Biochemist: The target is MGC83491 protein, with this sequence: MDIFSGHILLNKYGERVDPEEALQNKIVGLYFSASWCSPCRDFTPILCDFYTELVEESEPPAQFEIVFISSDKSPEEMVDYMHDMQGDWLALPFHDPYKHELKNKYKITAIPKLVIVKQNGDVITDKGRKQIRERGLSCFRTWLEVGDVFQNFTGK

The starting minibinder is: MEKLRRKLRELEPRFTEDQIDRIVEDFEDLRPYSRKGVAELPIDDEGNYIVVFIDEDENGNISQEKRRQ

Predicted structure:
Amino acid sequence: MDIFSGHILLNKYGERVDPEEALQNKIVGLYFSASWCSPCRDFTPILCDFYTELVEESEPPAQFEIVFISSDKSPEEMVDYMHDMQGDWLALPFHDPYKHELKNKYKITAIPKLVIVKQNGDVITDKGRKQIRERGLSCFRTWLEVGDVFQNFTGK
Amino acid sequence: MEKLRRKLRELEPRFTEDQIDRIVEDFEDLRPYSRKGVAELPIDDEGNYIVVFIDEDENGNISQEKRRQ
């Protein structure tokens, strides 16, 4: 069962995206974050660079997608954060209460938090932020190995 | 980090020890990059959250501020 089954995702333009299509055969980064959170604002550009290098500047593009799970206080704050600071990834709609279920499932107690999961929601690592900071792009190869997704990253 | 654990227990008695352990772990993971942390936890079934801002100064002193959100 896919982690976002029965839900819709939004791109940064507010357009609806089918999660089954968008996340198919990908490593998924669940990014718990908020614009009022100073350490989140410090990490978001680092995550944006990481994503851009893997997805937009690699040939072939890495099978990686980020879904932003917002703790912003209003839909306007969420959209502003996405436009001003975030990469060209996806988000769970502000009003979808599923964000609370995800926070419970992955035991989110602090933000920023980047949980790397398979399409079905199985955890590859809940230390995505730390691994990006310590190892840069090479951590994605580790995520593929742990997640058993070698066929999706064959652009060697 | 025993000081942070003690302060978290004092600040919000509803935090479980597992929640405190995870808050501390996340803060320690941030320390090489940031002296600031943000804990966010539900406090009831009605969608209310307690947010704790954690700030460590250059001398290692840790301060906290709790807000209801």

All structures and binding effects discussed here are computed predictions, not measurements.

Tell me whether the variant with L30I, K36L and E40R gains or loses affinity.

Structural biologist: It loses a great deal of predicted affinity, and no reliable bound arrangement emerges. In the starting binder, Leu30 rests against target Arg129, Lys36 against target Pro39, and Glu40 forms a salt bridge with target Lys103. Arginine could repel that lysine, though any of the three mutations may contribute.

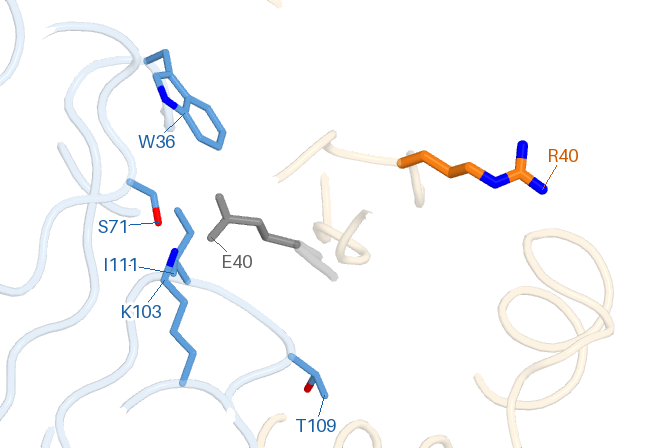
E40R overlaid on the earlier pose near target Ser71, Lys103 and Thr109, with the old side chain gray, the new one orange and target residues blue. These views use one predicted model apiece and draw its polar contacts as dashes; the text counts only contacts that most of the models share.

Biochemist: What is the expected effect of V51S?

Structural biologist: It is expected to enhance binding, and becomes the running best. Serine touches target Trp36 just as valine does, so that contact doesn't explain the gain. New contacts elsewhere may help: binder Leu30, Tyr33 and Lys36 reach target Lys130, Glu134 and Ser38, respectively.

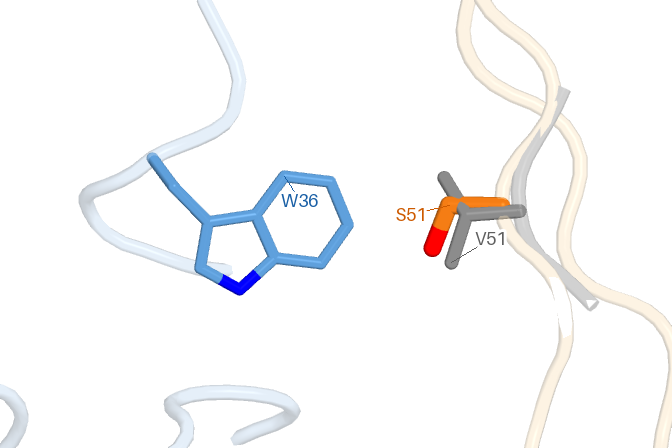
V51S beside target Trp36.

Biochemist: Is combining K3E, L30E and S51V neutral for binding?

Structural biologist: No, it is predicted to be beneficial, and all three carry forward. Binder Glu30 forms salt bridges with target Arg129 and Arg133, where leucine offers only packing. That charge match is the likeliest cause, though it isn't isolated. Binder residue 3 makes no lasting target contact, and the restored Val51 still meets target Trp36.

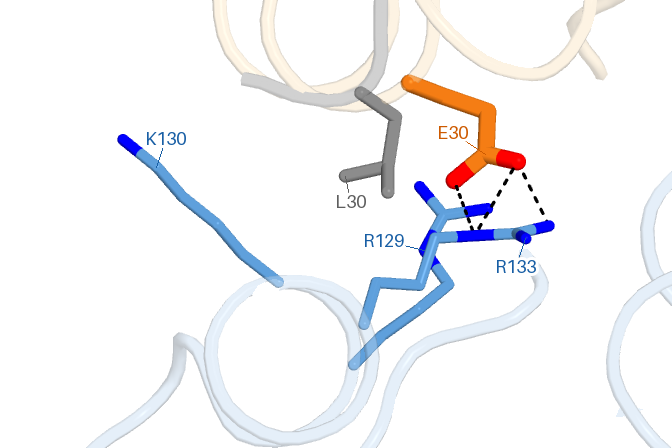
L30E among target Arg129, Lys130 and Arg133.

Biochemist: Do S34K and E40V damage the interface?

Structural biologist: Yes, predicted binding suffers badly. Binder Lys34 gains a salt bridge to target Asp42, which serine only grazes. Val40 keeps the backbone hydrogen bond to target Thr109, but loses glutamate's hydrogen bond to target Ser71 and its bridge to Lys103. Those losses seem to outweigh the new charge pair.

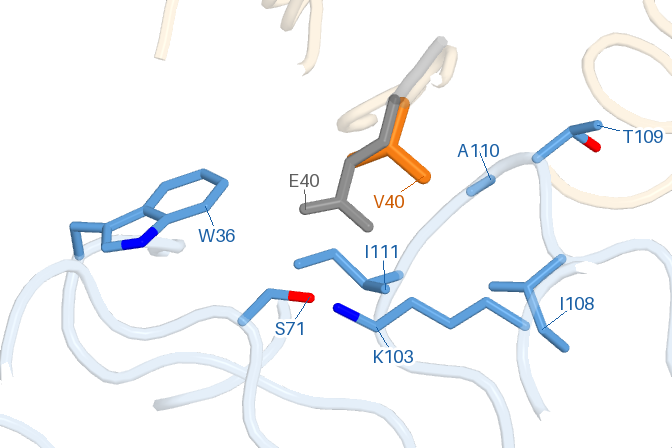
E40V near target Ser71, Lys103, Thr109 and Ile111.

Biochemist: Do D26P, E40D and G47P improve binding?

Structural biologist: No, they make predicted binding far worse, leaving no dependable model of the complex. Proline removes binder Asp26's salt bridge to target Lys113 and may distort the second helix. The shorter acid at 40 and the proline in the loop near target His100 could add to the harm.

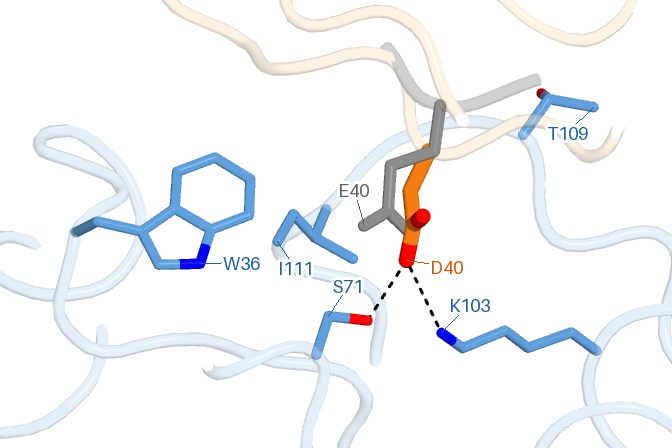
E40D with target Ser71, Lys103 and Thr109.

Biochemist: Good or bad for binding: D18N, G37Q and E40Q?

Structural biologist: Bad, the predictions say. Binder Gln40 keeps the hydrogen bond to target Ser71 but lacks the bridge to Lys103, suggesting that the charge itself matters. The other mutations cloud that inference: Asn18 loses a faint contact with target Lys107, and Gln37 meets target Ala110 while binder Asp26 loses touch with it.

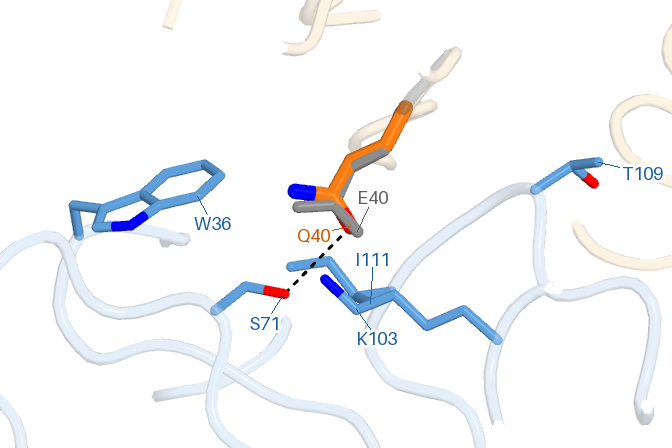
E40Q beside target Ser71, Lys103 and Ile111.

Biochemist: Does the variant with D29Q and G37Y gain or lose affinity?

Structural biologist: It loses heavily in predicted affinity. Binder Asp29 bridges target Lys127 and Lys130, whereas neutral glutamine hardly reaches either. Tyr37, like glutamine before it, settles against target Ala110 as binder Asp26 loses that contact, so replacing glycine may crowd this spot.

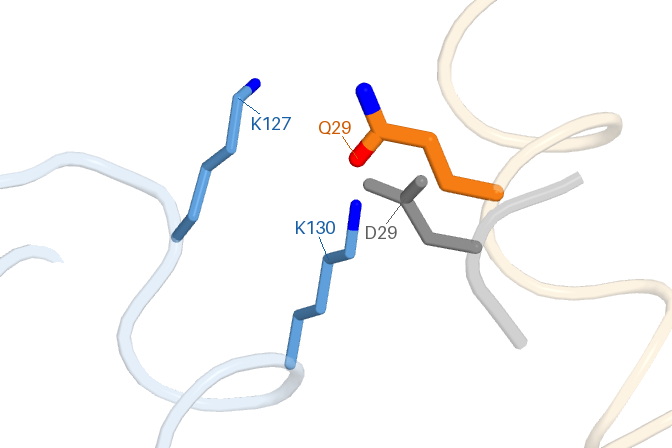
D29Q facing target Lys127 and Lys130.

Biochemist: What should I expect from Q19H, R22N and E30Q?

Structural biologist: They are expected to diminish binding. Binder His19 retains contact with target Thr109, and residue 22 shifts from target Lys107 to Thr109. Gln30 hydrogen-bonds to target Arg129, probably a poor exchange for glutamate's two salt bridges.

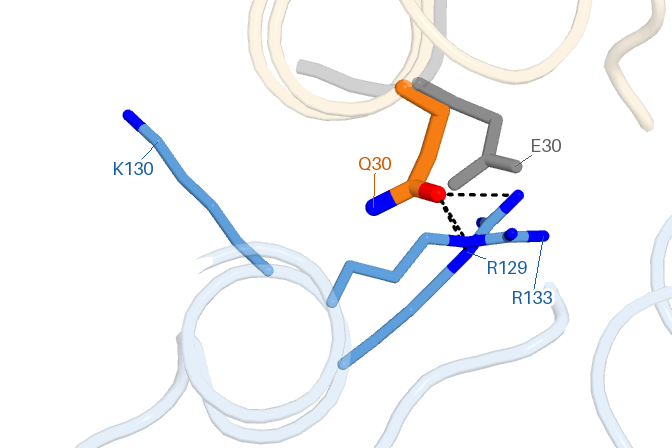
E30Q near target Arg129, Lys130 and Arg133.

Biochemist: Are E30K and S34Y neutral together?

Structural biologist: No, they are modelled as detrimental. Binder Tyr34 adds hydrogen bonds to target Ser38 and lies against Pro39 and Asp42. But Lys30 gives up both salt bridges and puts a positive charge beside the target's arginines, which may mask any benefit from tyrosine.

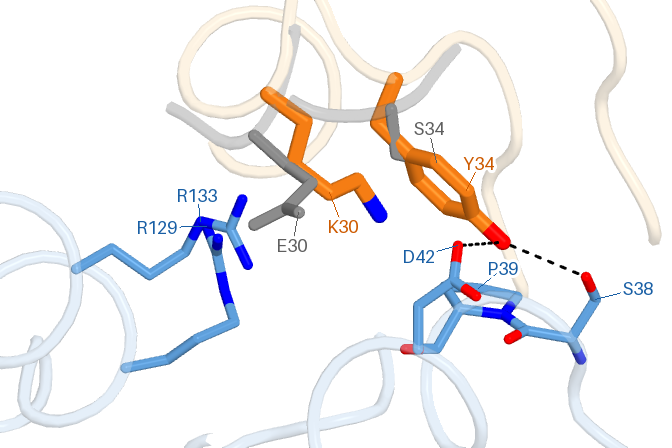
E30K and S34Y with target Ser38, Pro39, Asp42, Arg129 and Arg133.

Biochemist: Would D26E, A39K and Y49W harm the interface?

Structural biologist: Yes, binding is predicted to suffer greatly, and the binder can't be placed with confidence. In the running best, Asp26 pairs with target Lys113, Ala39 skims target Thr109 and Ala110, and Tyr49 hydrogen-bonds to target His100. Each replacement is larger, so crowding is plausible, but there are no trustworthy new contacts to confirm it.

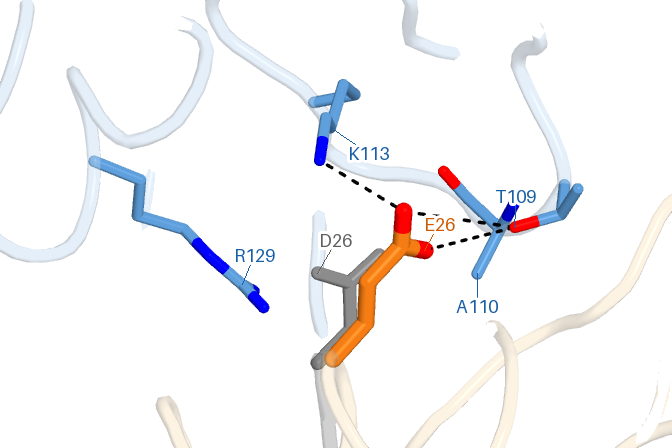
D26E near target Ala110, Lys113 and Arg129.

Biochemist: Does binding improve with D29G, A39V and Q69N?

Structural biologist: No, computed binding is much worse. Binder Gly29 forfeits the bridges to target Lys127 and Lys130 and may loosen its helix. Asn69 loses glutamine's packing against target Trp36 and Lys73, merely brushing His100. Val39 makes as little contact as alanine.

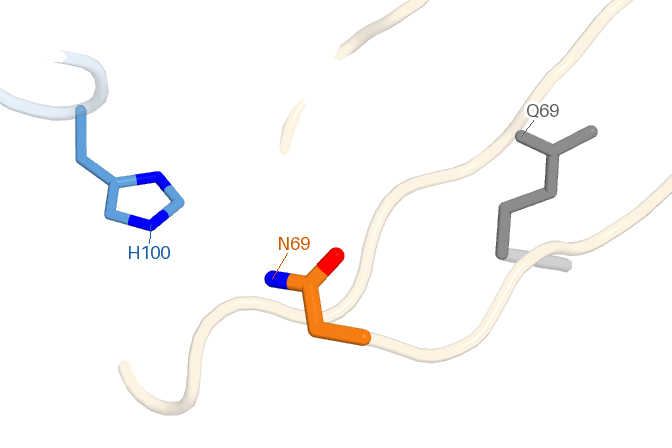
Q69N near target His100, with the old binder overlaid on the new pose.

Biochemist: Are E25Q and K36Y good or bad for binding?

Structural biologist: Bad, by prediction. Binder Gln25 loses the salt bridge to target Lys127, while Tyr36 stays against target Pro39 but drops lysine's hydrogen bond to Ser38. Either lost polar contact could be responsible.

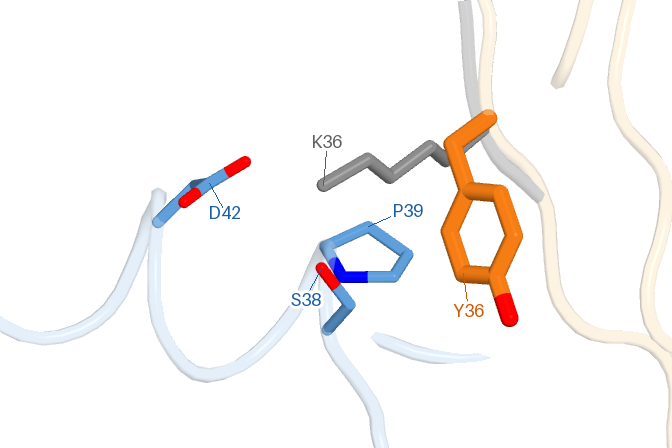
K36Y beside target Ser38, Pro39 and Asp42.

Biochemist: Tell me whether E30Q with E40D raises or lowers affinity.

Structural biologist: The pair lowers predicted affinity. Binder Gln30 again lacks the bridges to target Arg129 and Arg133. Asp40 keeps its charge and the hydrogen bond to target Ser71, yet no longer bridges to Lys103, apparently because it is one carbon too short.

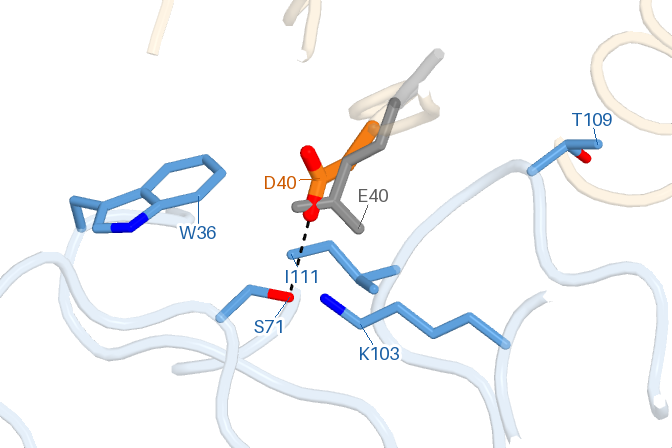
E40D among target Trp36, Ser71 and Lys103.

Biochemist: What effect are K36E, V38A and E40A expected to have?

Structural biologist: They are expected to weaken binding. Binder Val38 nestles among target Trp36, Cys37, Pro39 and Ile111, while alanine packs against only Pro39. Ala40 loses the links to target Ser71 and Lys103, and Glu36 brings a like charge near target Asp42. The backbone hydrogen bonds from binder positions 38 and 40 survive, suggesting that they can't make up for the side chains.

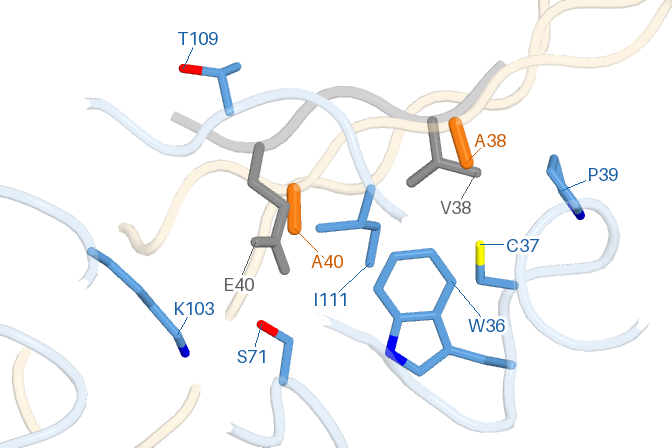
V38A and E40A with target Trp36, Cys37, Pro39, Ser71, Lys103 and Ile111.

Biochemist: Is S34I with Q64L a neutral change?

Structural biologist: No, it is predicted to help, and becomes the running best. In a binder loop, Ile34 packs against target Pro39 and Asp42, where serine scarcely reaches Asp42, although binder Lys36 loses its Pro39 contact. Neither residue at 64 holds a target contact, so the added nonpolar packing is the likelier explanation, though neither mutation appears alone.

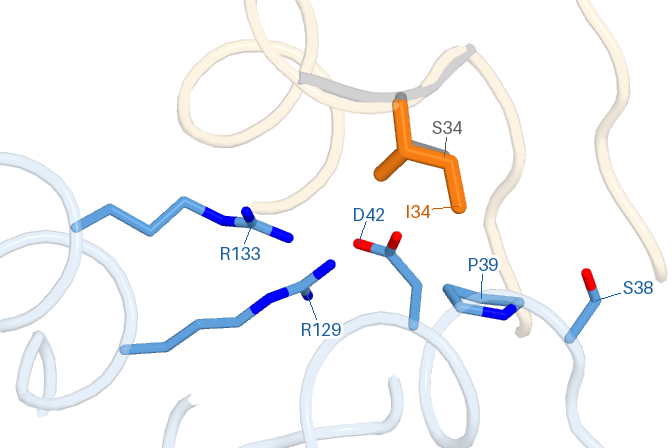
S34I near target Ser38, Pro39 and Asp42.

Biochemist: Does A39H improve binding?

Structural biologist: No, it makes predicted binding far worse, with no convincing bound structure. Binder Ala39 lightly touches target Thr109 and Ala110, and sits between the two strand residues that hydrogen-bond to the target's backbone. A bulky ring may obstruct that pairing, which would also fit the poor showing of the lysine and valine variants.

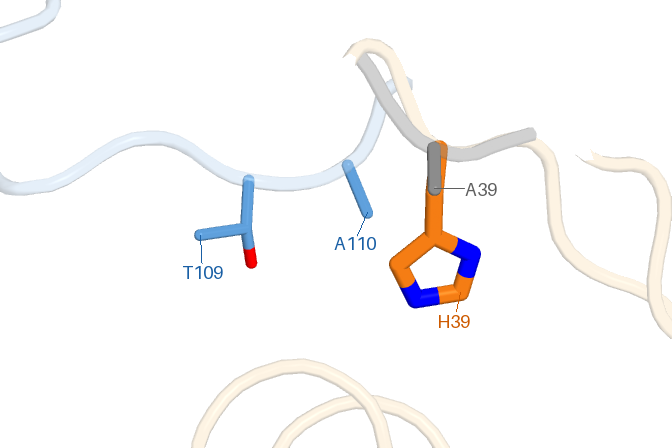
A39H beside target Thr109 and Ala110.

Biochemist: Which design is best overall?

Structural biologist: The one carrying K3E, L30E, S34I and Q64L, which is predicted to bind far better than the start: MEELRRKLRELEPRFTEDQIDRIVEDFEDERPYIRKGVAELPIDDEGNYIVVFIDEDENGNISLEKRRQ

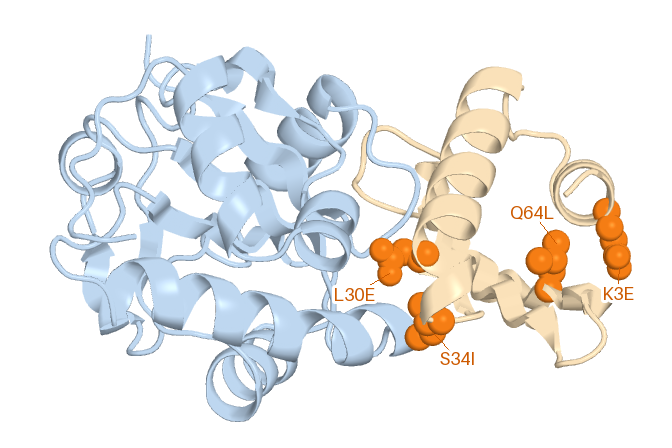
The final complex, with the target pale blue, the binder pale orange and side chains that differ from the start as orange spheres.

Biochemist: What does this target want from a binder?

Structural biologist: The predictions favor an acidic helix face, with binder Glu25, Asp26, Asp29 and Glu30 meeting the target's basic patch of Lys113, Lys127, Arg129, Lys130 and Arg133. They also favor a binder strand paired with the backbone of target Thr109 and Ile111. That strand carries nonpolar Val38, small Ala39, and Glu40, whose length and charge suit target Lys103.

Around these, the favored binder sets Ile34 against target Pro39, Tyr33 against target Arg133, Tyr49 against target His100, and Phe53 against target Trp36, with either valine or serine tolerated at 51. Most mutations come in groups, so individual roles remain inferences, but the predictions argue against neutralizing or reversing the interface acids, shortening binder residues 38 or 40, enlarging 37 or 39, and putting proline or glycine into the contact helix.